# Fitting a nanobody to an acidic and hydrophobic face of a DUF6876 protein

This site on the DUF6876 domain-containing protein of Chryseobacterium nematophagum mixes helical glutamates with hydrophobic side chains beside a strand edge. A binder has to cover the greasy surface while leaving the carboxylates and backbone either solvated or hydrogen-bonded. All structures here are computed, and every verdict on binding is a prediction from a modelled interface, not a measurement.

Target sequence: MKNMFITRNLDEFLKTHGCEFLKELIACMQERVEVSVEEFQVWRLKRKHKNKYILILDDGNYNKIKTLVVTIPNCSVNKLKLYFENDTLTFPNER

Starting nanobody: DVQLVESGGGLVQPGGSLRLSCAASESLSSISSMAWYRQGPGEQRELVAVINRNRAIYYADSVKGRFTISRDNAKNMVYLLMSNLRPEDTAVYYCNRLSRPPWGQGTQVTVSS

A model of the two together, with the target as the first chain:
């Protein structure tokens, strides 16, 4: 996996809300070919309870590729949708 | 750049335990995420576990409940404690940060029945 880029607005948002782990885990997941082959990735984060979250990858066409269970202490976000395209992680409105 | 060296692999019988170690060349307090990956024979490299400096953690479903990732900033070490090992856990195990090349040599874990 080459370097992953992130927009300034998203990076600041993740830092402010205690959710930097999200970008770090998404970078690690690119090592899997079934992830890295997708030129357009939609990552959806949803809090289940307390510090437990589900992170879902789909291809933007309603096909789930991965579902991950993650523990993120002190993350203030309940739900988040991100796009990954051209080695860059963004909010959907920054595409 | 950070150099990462894996150790602690070996031959173990099913149901056994091993602790893998990853030595970092610089202070872990400056390194956000550390991860363990593994690659079995004929398989692609698989993410096993990730821990960041804020203690966020991910485990692959295949190891959840059996493996524990931890970090010791005083010793500049990241560990993977593997319990209840199975033949399917046989692989070369690598530590890395953010899936960045180059990969180290890894440490071989062989679980023989």
């Amino acid at each position: 996996m080459k370097n992953m880029f992130i927009t300034r607005n998203l990076d600041e948002f993740l830092k402010t809300h205690g959710c930097e782990f999200l970008k770090e885990l998404i970078a690690c997941m690119q090592e899997r070919v079934e992830v890295s082959v997708e030129e357009f990735q939609v990552w959806r984060l949803k809090r289940k309870h307390k510090n437990k979250y589900i992170l879902i990858l789909d291809d933007g066409n309603y096909n789930k590729i991965k579902t991950l269970v993650v523990t993120i202490p002190n993350c203030s976000v309940n739900k988040l949708k991100l796009y990954f395209e051209n080695d860059t992680l963004t909010f959907p409105n920054e595409r | 750049d950070v150099q990462l060296v894996e150790s602690g692999g070996g031959l173990v019988q099913p149901g056994g335990s091993l602790r893998l170690s990853c030595a970092a060349s610089e202070s872990l307090s400056s390194i956000s995420s550390m991860a363990w990956y593994r690659q079995g024979p004929g398989e692609q490299r698989e993410l096993v576990a990730v821990i960041n400096r804020n203690r966020a953690i991910y485990y692959a479903d295949s190891v959840k409940g059996r493996f524990t990732i931890s970090r010791d900033n005083a010793k500049n070490m990241v560990y993977l404690l593997m319990s209840n090992l199975r033949p399917e856990d046989t692989a070369v195990y690598y530590c890395n940060r953010l899936s960045r090349p180059p990969w180290g040599q890894g440490t071989q874990v062989t679980v023989s029945s």

Numbering is sequential along each chain, and residues belong to the nanobody unless marked as the target's. Initially, S32 and S33 in CDR1 and N52 in CDR2 hydrogen-bond to target E24. Further along CDR2, I57 pairs with the backbone of target T71, and Y58 covers target F21, L25, L68 and V70. Framework residues surround target E31. This design is our first reference.

## R55F/L98F

With R55F/L98F, the target is predicted to be held about as tightly, so the reference stays. Position 55 only grazes target P73 either way. In CDR3, F98 trades leucine's packing against target E24 for glancing contacts, so neither ring finds much to cover.

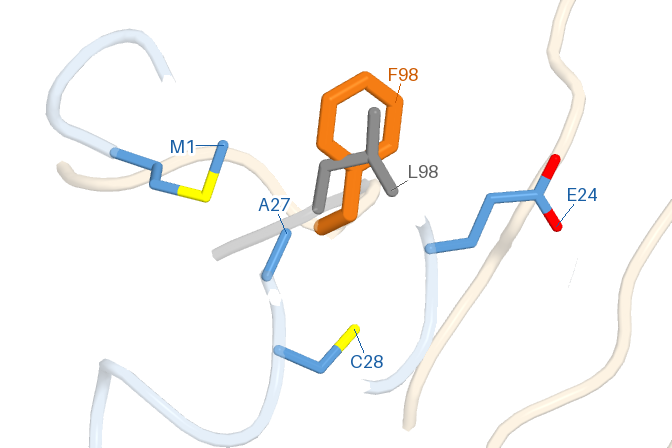
L98F beside target M1, E24, A27 and C28, with the old side chain gray, the new one orange and target residues blue. Dashes in these pictures mark polar contacts in a single prediction; the description keeps to bonds found in a majority of the models.

## A56S/I57Y

For A56S/I57Y, the computed result is a gain in binding, and this mutant becomes the reference. S56 still rests against target F21 and I72. Y57 keeps the backbone pairing with target T71 and adds packing and hydrogen bonding there, which plausibly explains the gain, though neither change is tested alone. Framework E46 also meets target R32.

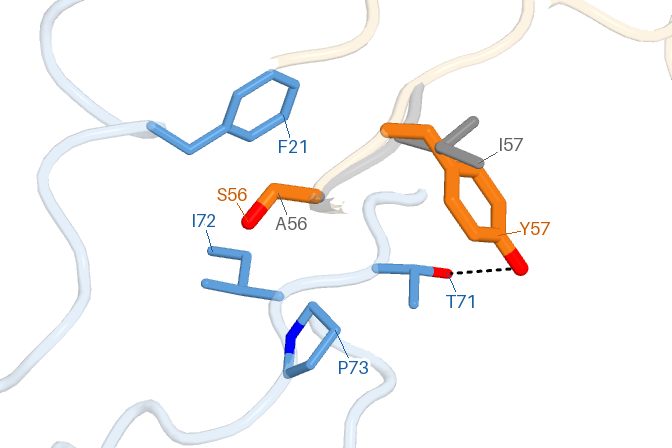
A56S/I57Y beside target F21, T71, I72 and P73.

## N54Y/S56F/S99H

We can expect N54Y/S56F/S99H to make binding far weaker. No reliable pose emerges, so only the old contacts offer clues: phenylalanine may crowd target F21 and I72, and histidine replaces a CDR3 serine that bonds to target E31.

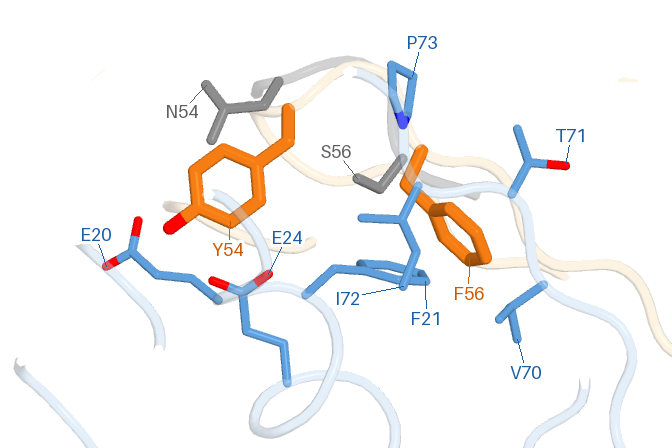
S56F and N54Y overlaid on the reference pose, near target E20, F21, I72 and P73.

## S33V/L98G

S33V/L98G greatly weakens predicted binding and leaves the pose uncertain. Both original residues lie against target E24. Valine cannot replace serine's hydrogen bond and glycine has no side chain to pack, but neither can be blamed individually.

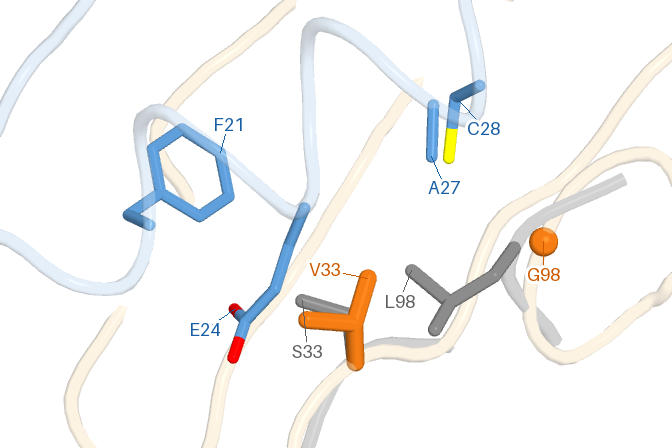
S33V/L98G overlaid on the reference pose, near target F21, E24, A27 and C28.

## S33N/S56T/P101V

Should S33N/S56T/P101V be adopted, the predicted hold on the target is much looser. The changes affect residues touching target E24, F21 and M1, respectively. Threonine's branch may fit poorly at 56, but without a dependable pose that is conjecture.

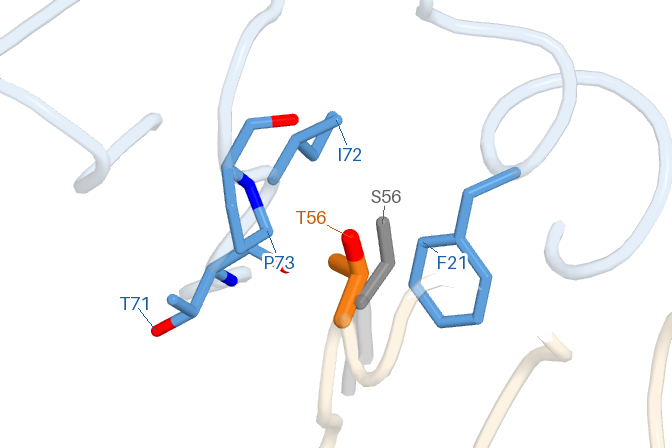
S56T overlaid on the reference pose, near target F21, T71, I72 and P73.

## S32V/N54H/S56F

For S32V/N54H/S56F, modelled binding falls far below the reference, with no settled pose. V32 lacks the hydroxyl that bonds to target E24, and F56 again brings bulk beside target F21. N54 has little contact to lose.

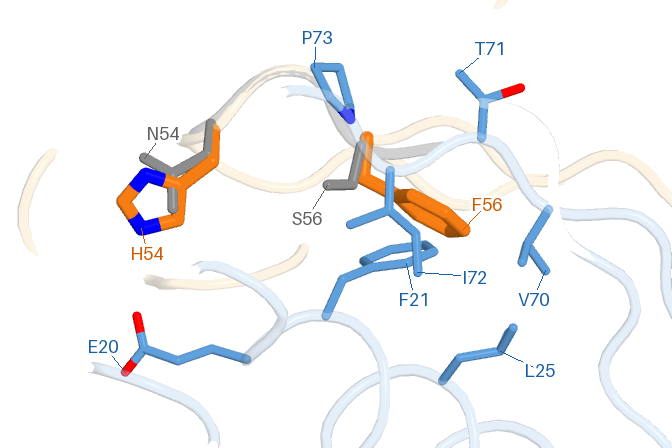
S56F and N54H overlaid on the reference pose, near target E20, F21, I72 and P73.

## S32N/N52Q

There is reason to expect that S32N/N52Q makes binding much weaker. Both positions lose their hydrogen bonds to target E24, although Q52 stays against target F21. Amides can donate to a carboxylate, so the trouble is probably the geometry of these longer side chains.

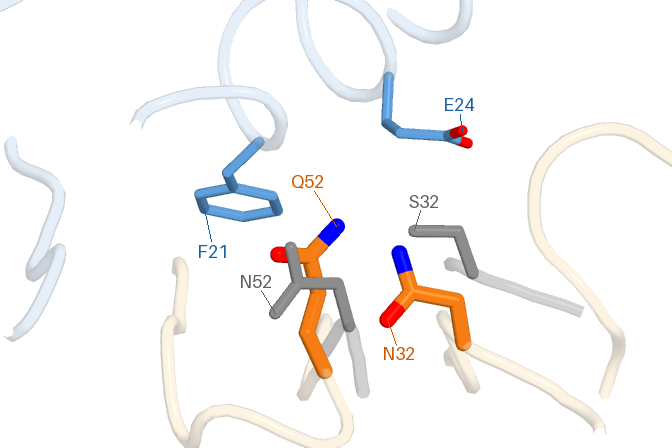
N52Q and S32N beside target F21 and E24.

## S33P/S56I/Y58D

S33P/S56I/Y58D sharply reduces predicted binding, and the nanobody cannot be placed reliably. Aspartate would put charge where Y58 covers target F21, L25 and L68. Proline may also distort CDR1, and isoleucine enlarges position 56.

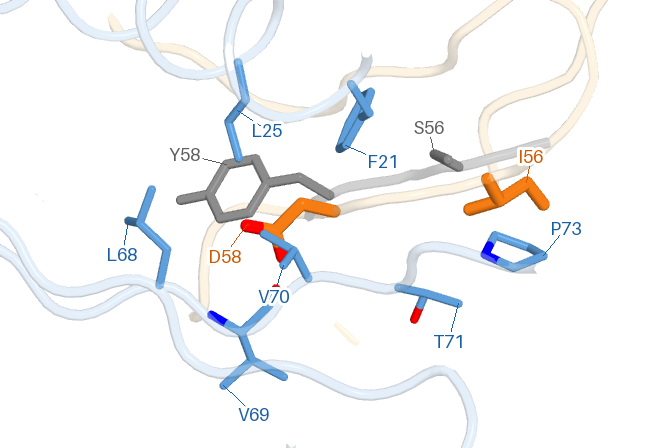
Y58D and S56I overlaid on the reference pose, near target F21, L25, L68 and V70.

## S32F/N54D

With S32F/N54D, the target is expected to be held far more weakly. The pose is unresolved, but F32 cannot hydrogen-bond to target E24, and D54 may bring unwelcome negative charge near target E20.

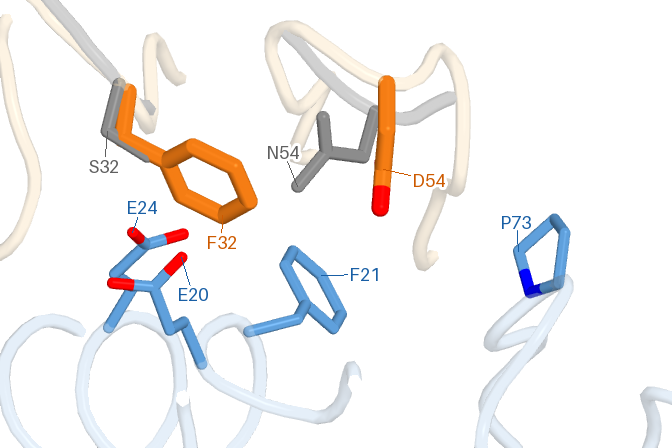
S32F/N54D overlaid on the reference pose, near target E20, F21, E24 and P73.

## S33V/M34I/R100K

For S33V/M34I/R100K, computed binding improves, making this the reference. V33 gives up the hydrogen bond to target E24 but stays packed against it. I34 makes no lasting contact, K100 brushes target M1 and N3, and framework L47 gains target M29 while other packing slips. These contacts do not clearly explain the gain, but they show that valine is acceptable at 33 in this company.

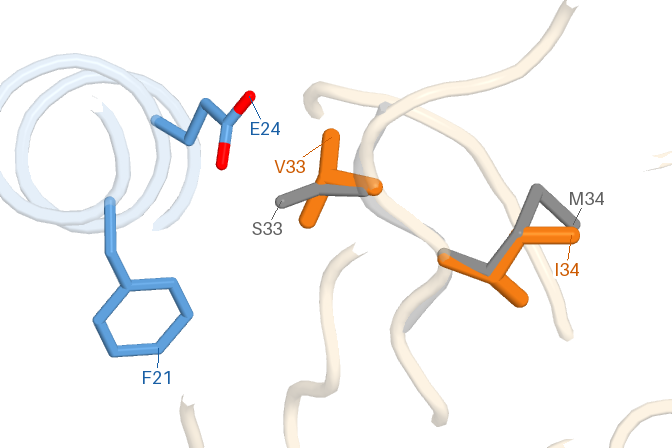
S33V and M34I with target F21 and E24.

## N52D/R55G/S99D

We can expect N52D/R55G/S99D to make binding weaker. D52 keeps touching target F21 but stops bonding to target E24, and G55 remains peripheral. D99 loses serine's hydrogen bonds to the target backbone at M1 and C28, and R45 loses its salt bridge to target E31. Any of these losses could contribute.

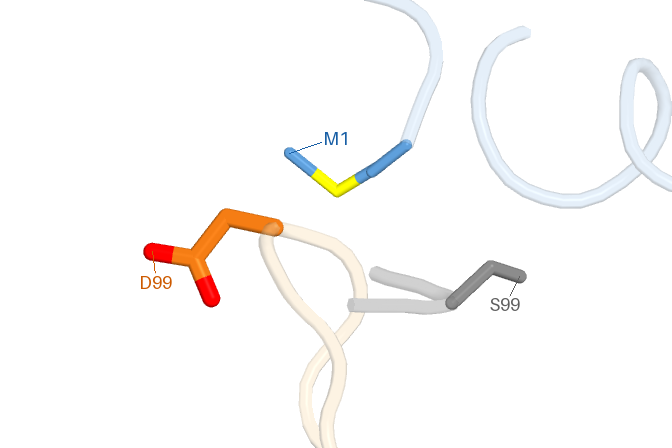
S99D near target M1, with the old binder overlaid on the new pose.

## N52D/S56A/Y57I

N52D/S56A/Y57I weakens modelled binding. Restoring the starting residues at 56 and 57 leaves only backbone pairing with target T71, which supports a role for the tyrosine. However, D52 also drops its bond to target E24, and Q44 lets go of target V33.

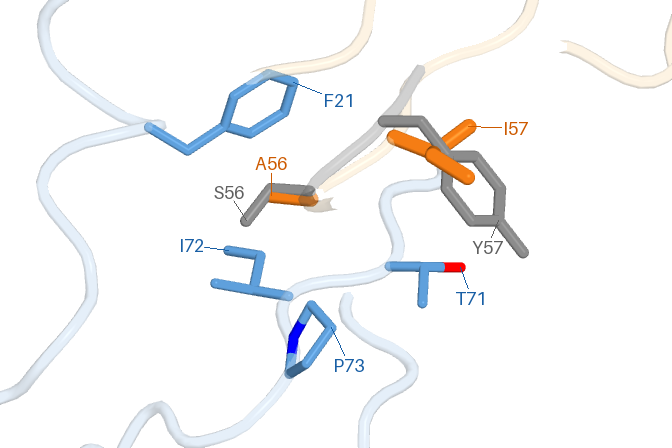
S56A and Y57I beside target F21, T71, I72 and P73.

## V33T/S56R/Y57L

Should V33T/S56R/Y57L be adopted, a far weaker hold is predicted, with no trustworthy pose. Threonine preserves valine's shape, so likelier causes are arginine's bulk against target F21 and I72 and the removal of tyrosine from target T71.

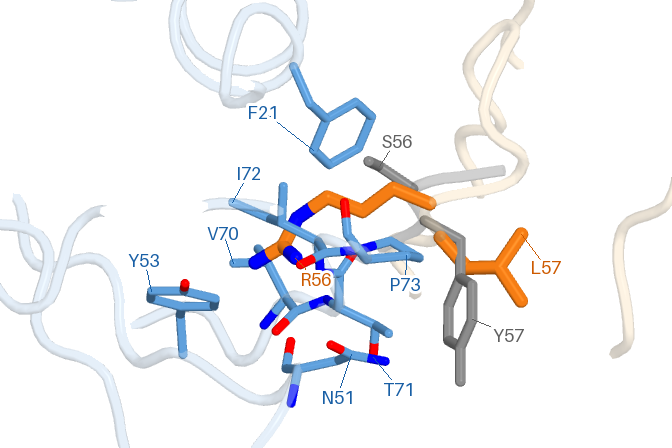
S56R and Y57L overlaid on the reference pose, near target F21, V70, T71 and I72.

## S32N/N54E/Y58E

For S32N/N54E/Y58E, the prediction is a large loss of binding and an undetermined pose. The mutant replaces the serine serving target E24 and offers a carboxylate to hydrophobic target L25 and L68, both plausibly costly.

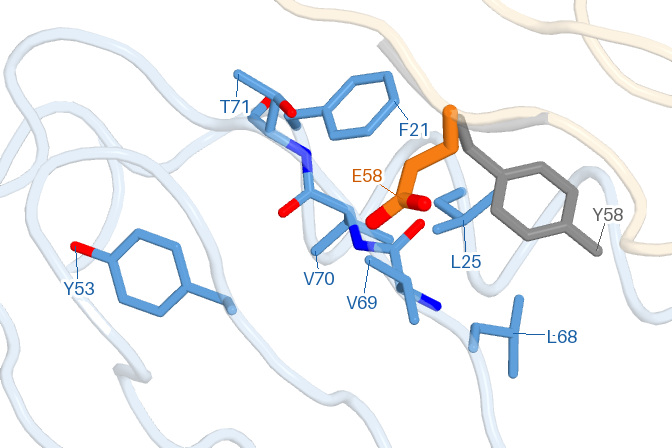
Y58E overlaid on the reference pose, near target F21, L25, L68 and V70.

## S32H/V33N/A35M

S32H/V33N/A35M is expected to make binding much weaker. N33 gains a hydrogen bond to target E24 while H32 loses its own, suggesting that these donor positions are not interchangeable. M35 only skims target C28, and R45, L47 and L98 all lose packing.

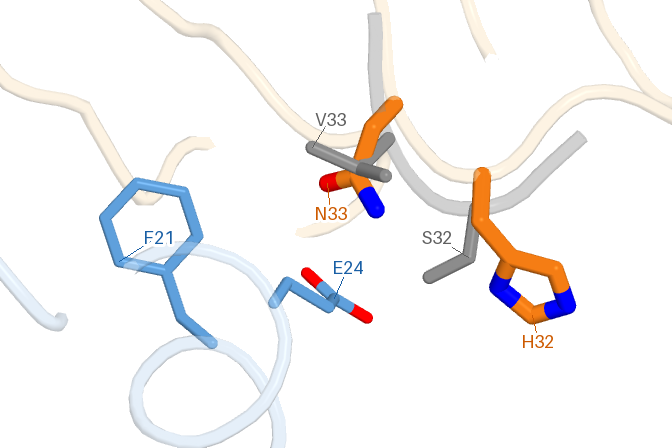
V33N and S32H beside target F21 and E24.

## N52D/R55G/L98G

N52D/R55G/L98G strengthens predicted binding and becomes the reference. The contacts hardly explain why: D52 loses its bond to target E24, G98 gives up packing on target E24 and A27, and S99 switches its hydrogen bond from the backbone of target C28 to that of A27. Glycine may let CDR3 settle differently here, although it fares badly in S33V/L98G. Comparison with N52D/R55G/S99D places the difference between these mutants at 98 and 99.

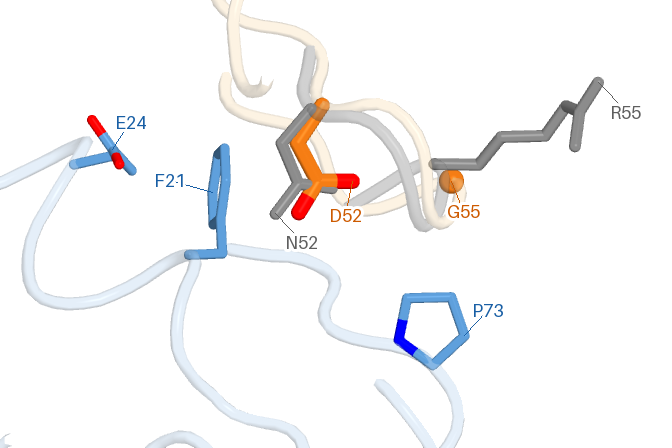
N52D and R55G with target F21, E24 and P73.

## V33Y/G55L

With V33Y/G55L, the target is predicted to be held more weakly. Y33 reaches target C28, but S32 loses its bond to target E24, which now lies close to the like-charged D52. The ring probably disturbs this cluster, while L55 merely grazes target P73.

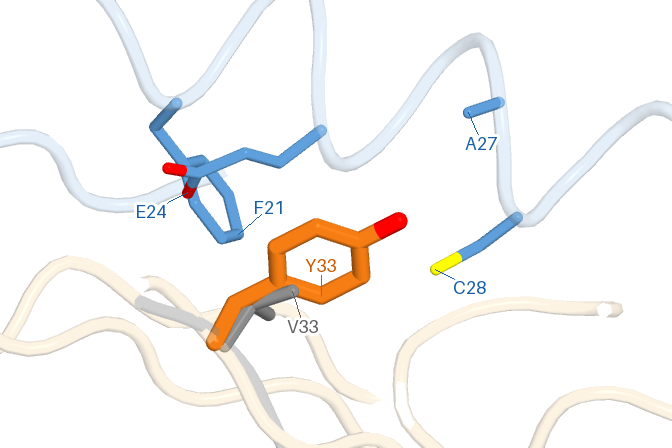
V33Y beside target F21, E24, A27 and C28.

## S32E/Y58L/G98I

For S32E/Y58L/G98I, computed binding drops steeply. E32 loses contact with target E24, as like charges might, and L58 keeps target L25 and L68 but misses F21. I98 gains packing on target C28, yet the R45 salt bridge to target E31 disappears.

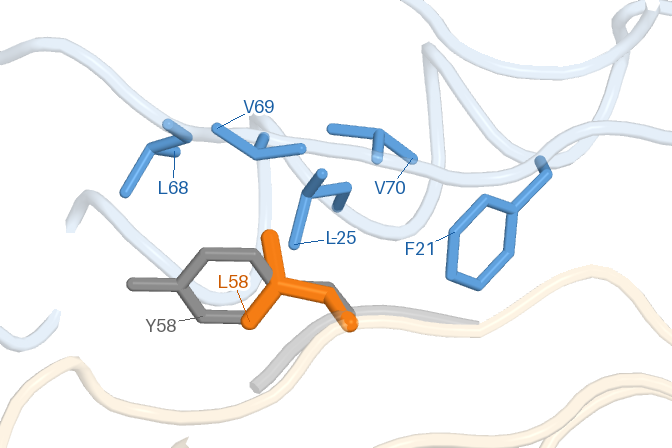
Y58L beside target F21, L25, L68, V69 and V70.

## I51T/Y58S/G98R

We can expect I51T/Y58S/G98R to make binding far weaker. The nanobody docks differently, with S58 bonding to target E34, R98 pairing with target E39 and T51 making no stable contact. Removing the ring at 58 may release the original pose, and the new polar contacts apparently do not compensate.

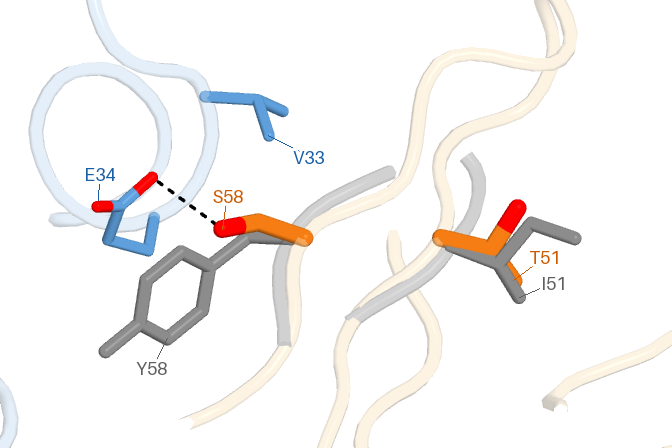
Y58S and I51T with target V33 and E34, the old binder overlaid on the new pose.

## What this target wants

The best design carries S33V/M34I/N52D/R55G/A56S/I57Y/L98G/R100K. Its interface is modelled with confidence, and it is predicted to bind far better than the start.

Final sequence: DVQLVESGGGLVQPGGSLRLSCAASESLSSISVIAWYRQGPGEQRELVAVIDRNGSYYYADSVKGRFTISRDNAKNMVYLLMSNLRPEDTAVYYCNRGSKPPWGQGTQVTVSS

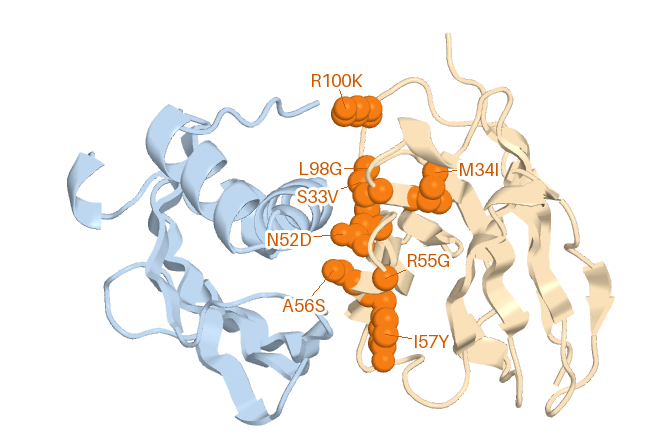
The final complex, with the target pale blue, the binder pale orange and side chains that differ from the start as orange spheres.

Because changes always come in groups, the preferences at single positions are inferences. In CDR2, the predictions favor tyrosine at 58 over target F21, L25 and L68, tyrosine at 57 along target T71, and a small residue at 56 against target F21 and I72. At target E24, they favor serine at 32 as the donor and a compact neighbor at 33, while hydrogen bonds from 33 and 52 can be spared.

The favored design also keeps its framework contacts: Y37, R45 and W103 around target E31, with arginine supplying the countercharge, Q44 along target R32 to E34, and L47 on target C28 and M29. In CDR3, S99 bonds to the target backbone and P101 covers target M1.

The predictions argue against replacing S32 or Y58, or enlarging 56 beyond serine, since every mutant that does so suffers a large loss in modelled binding.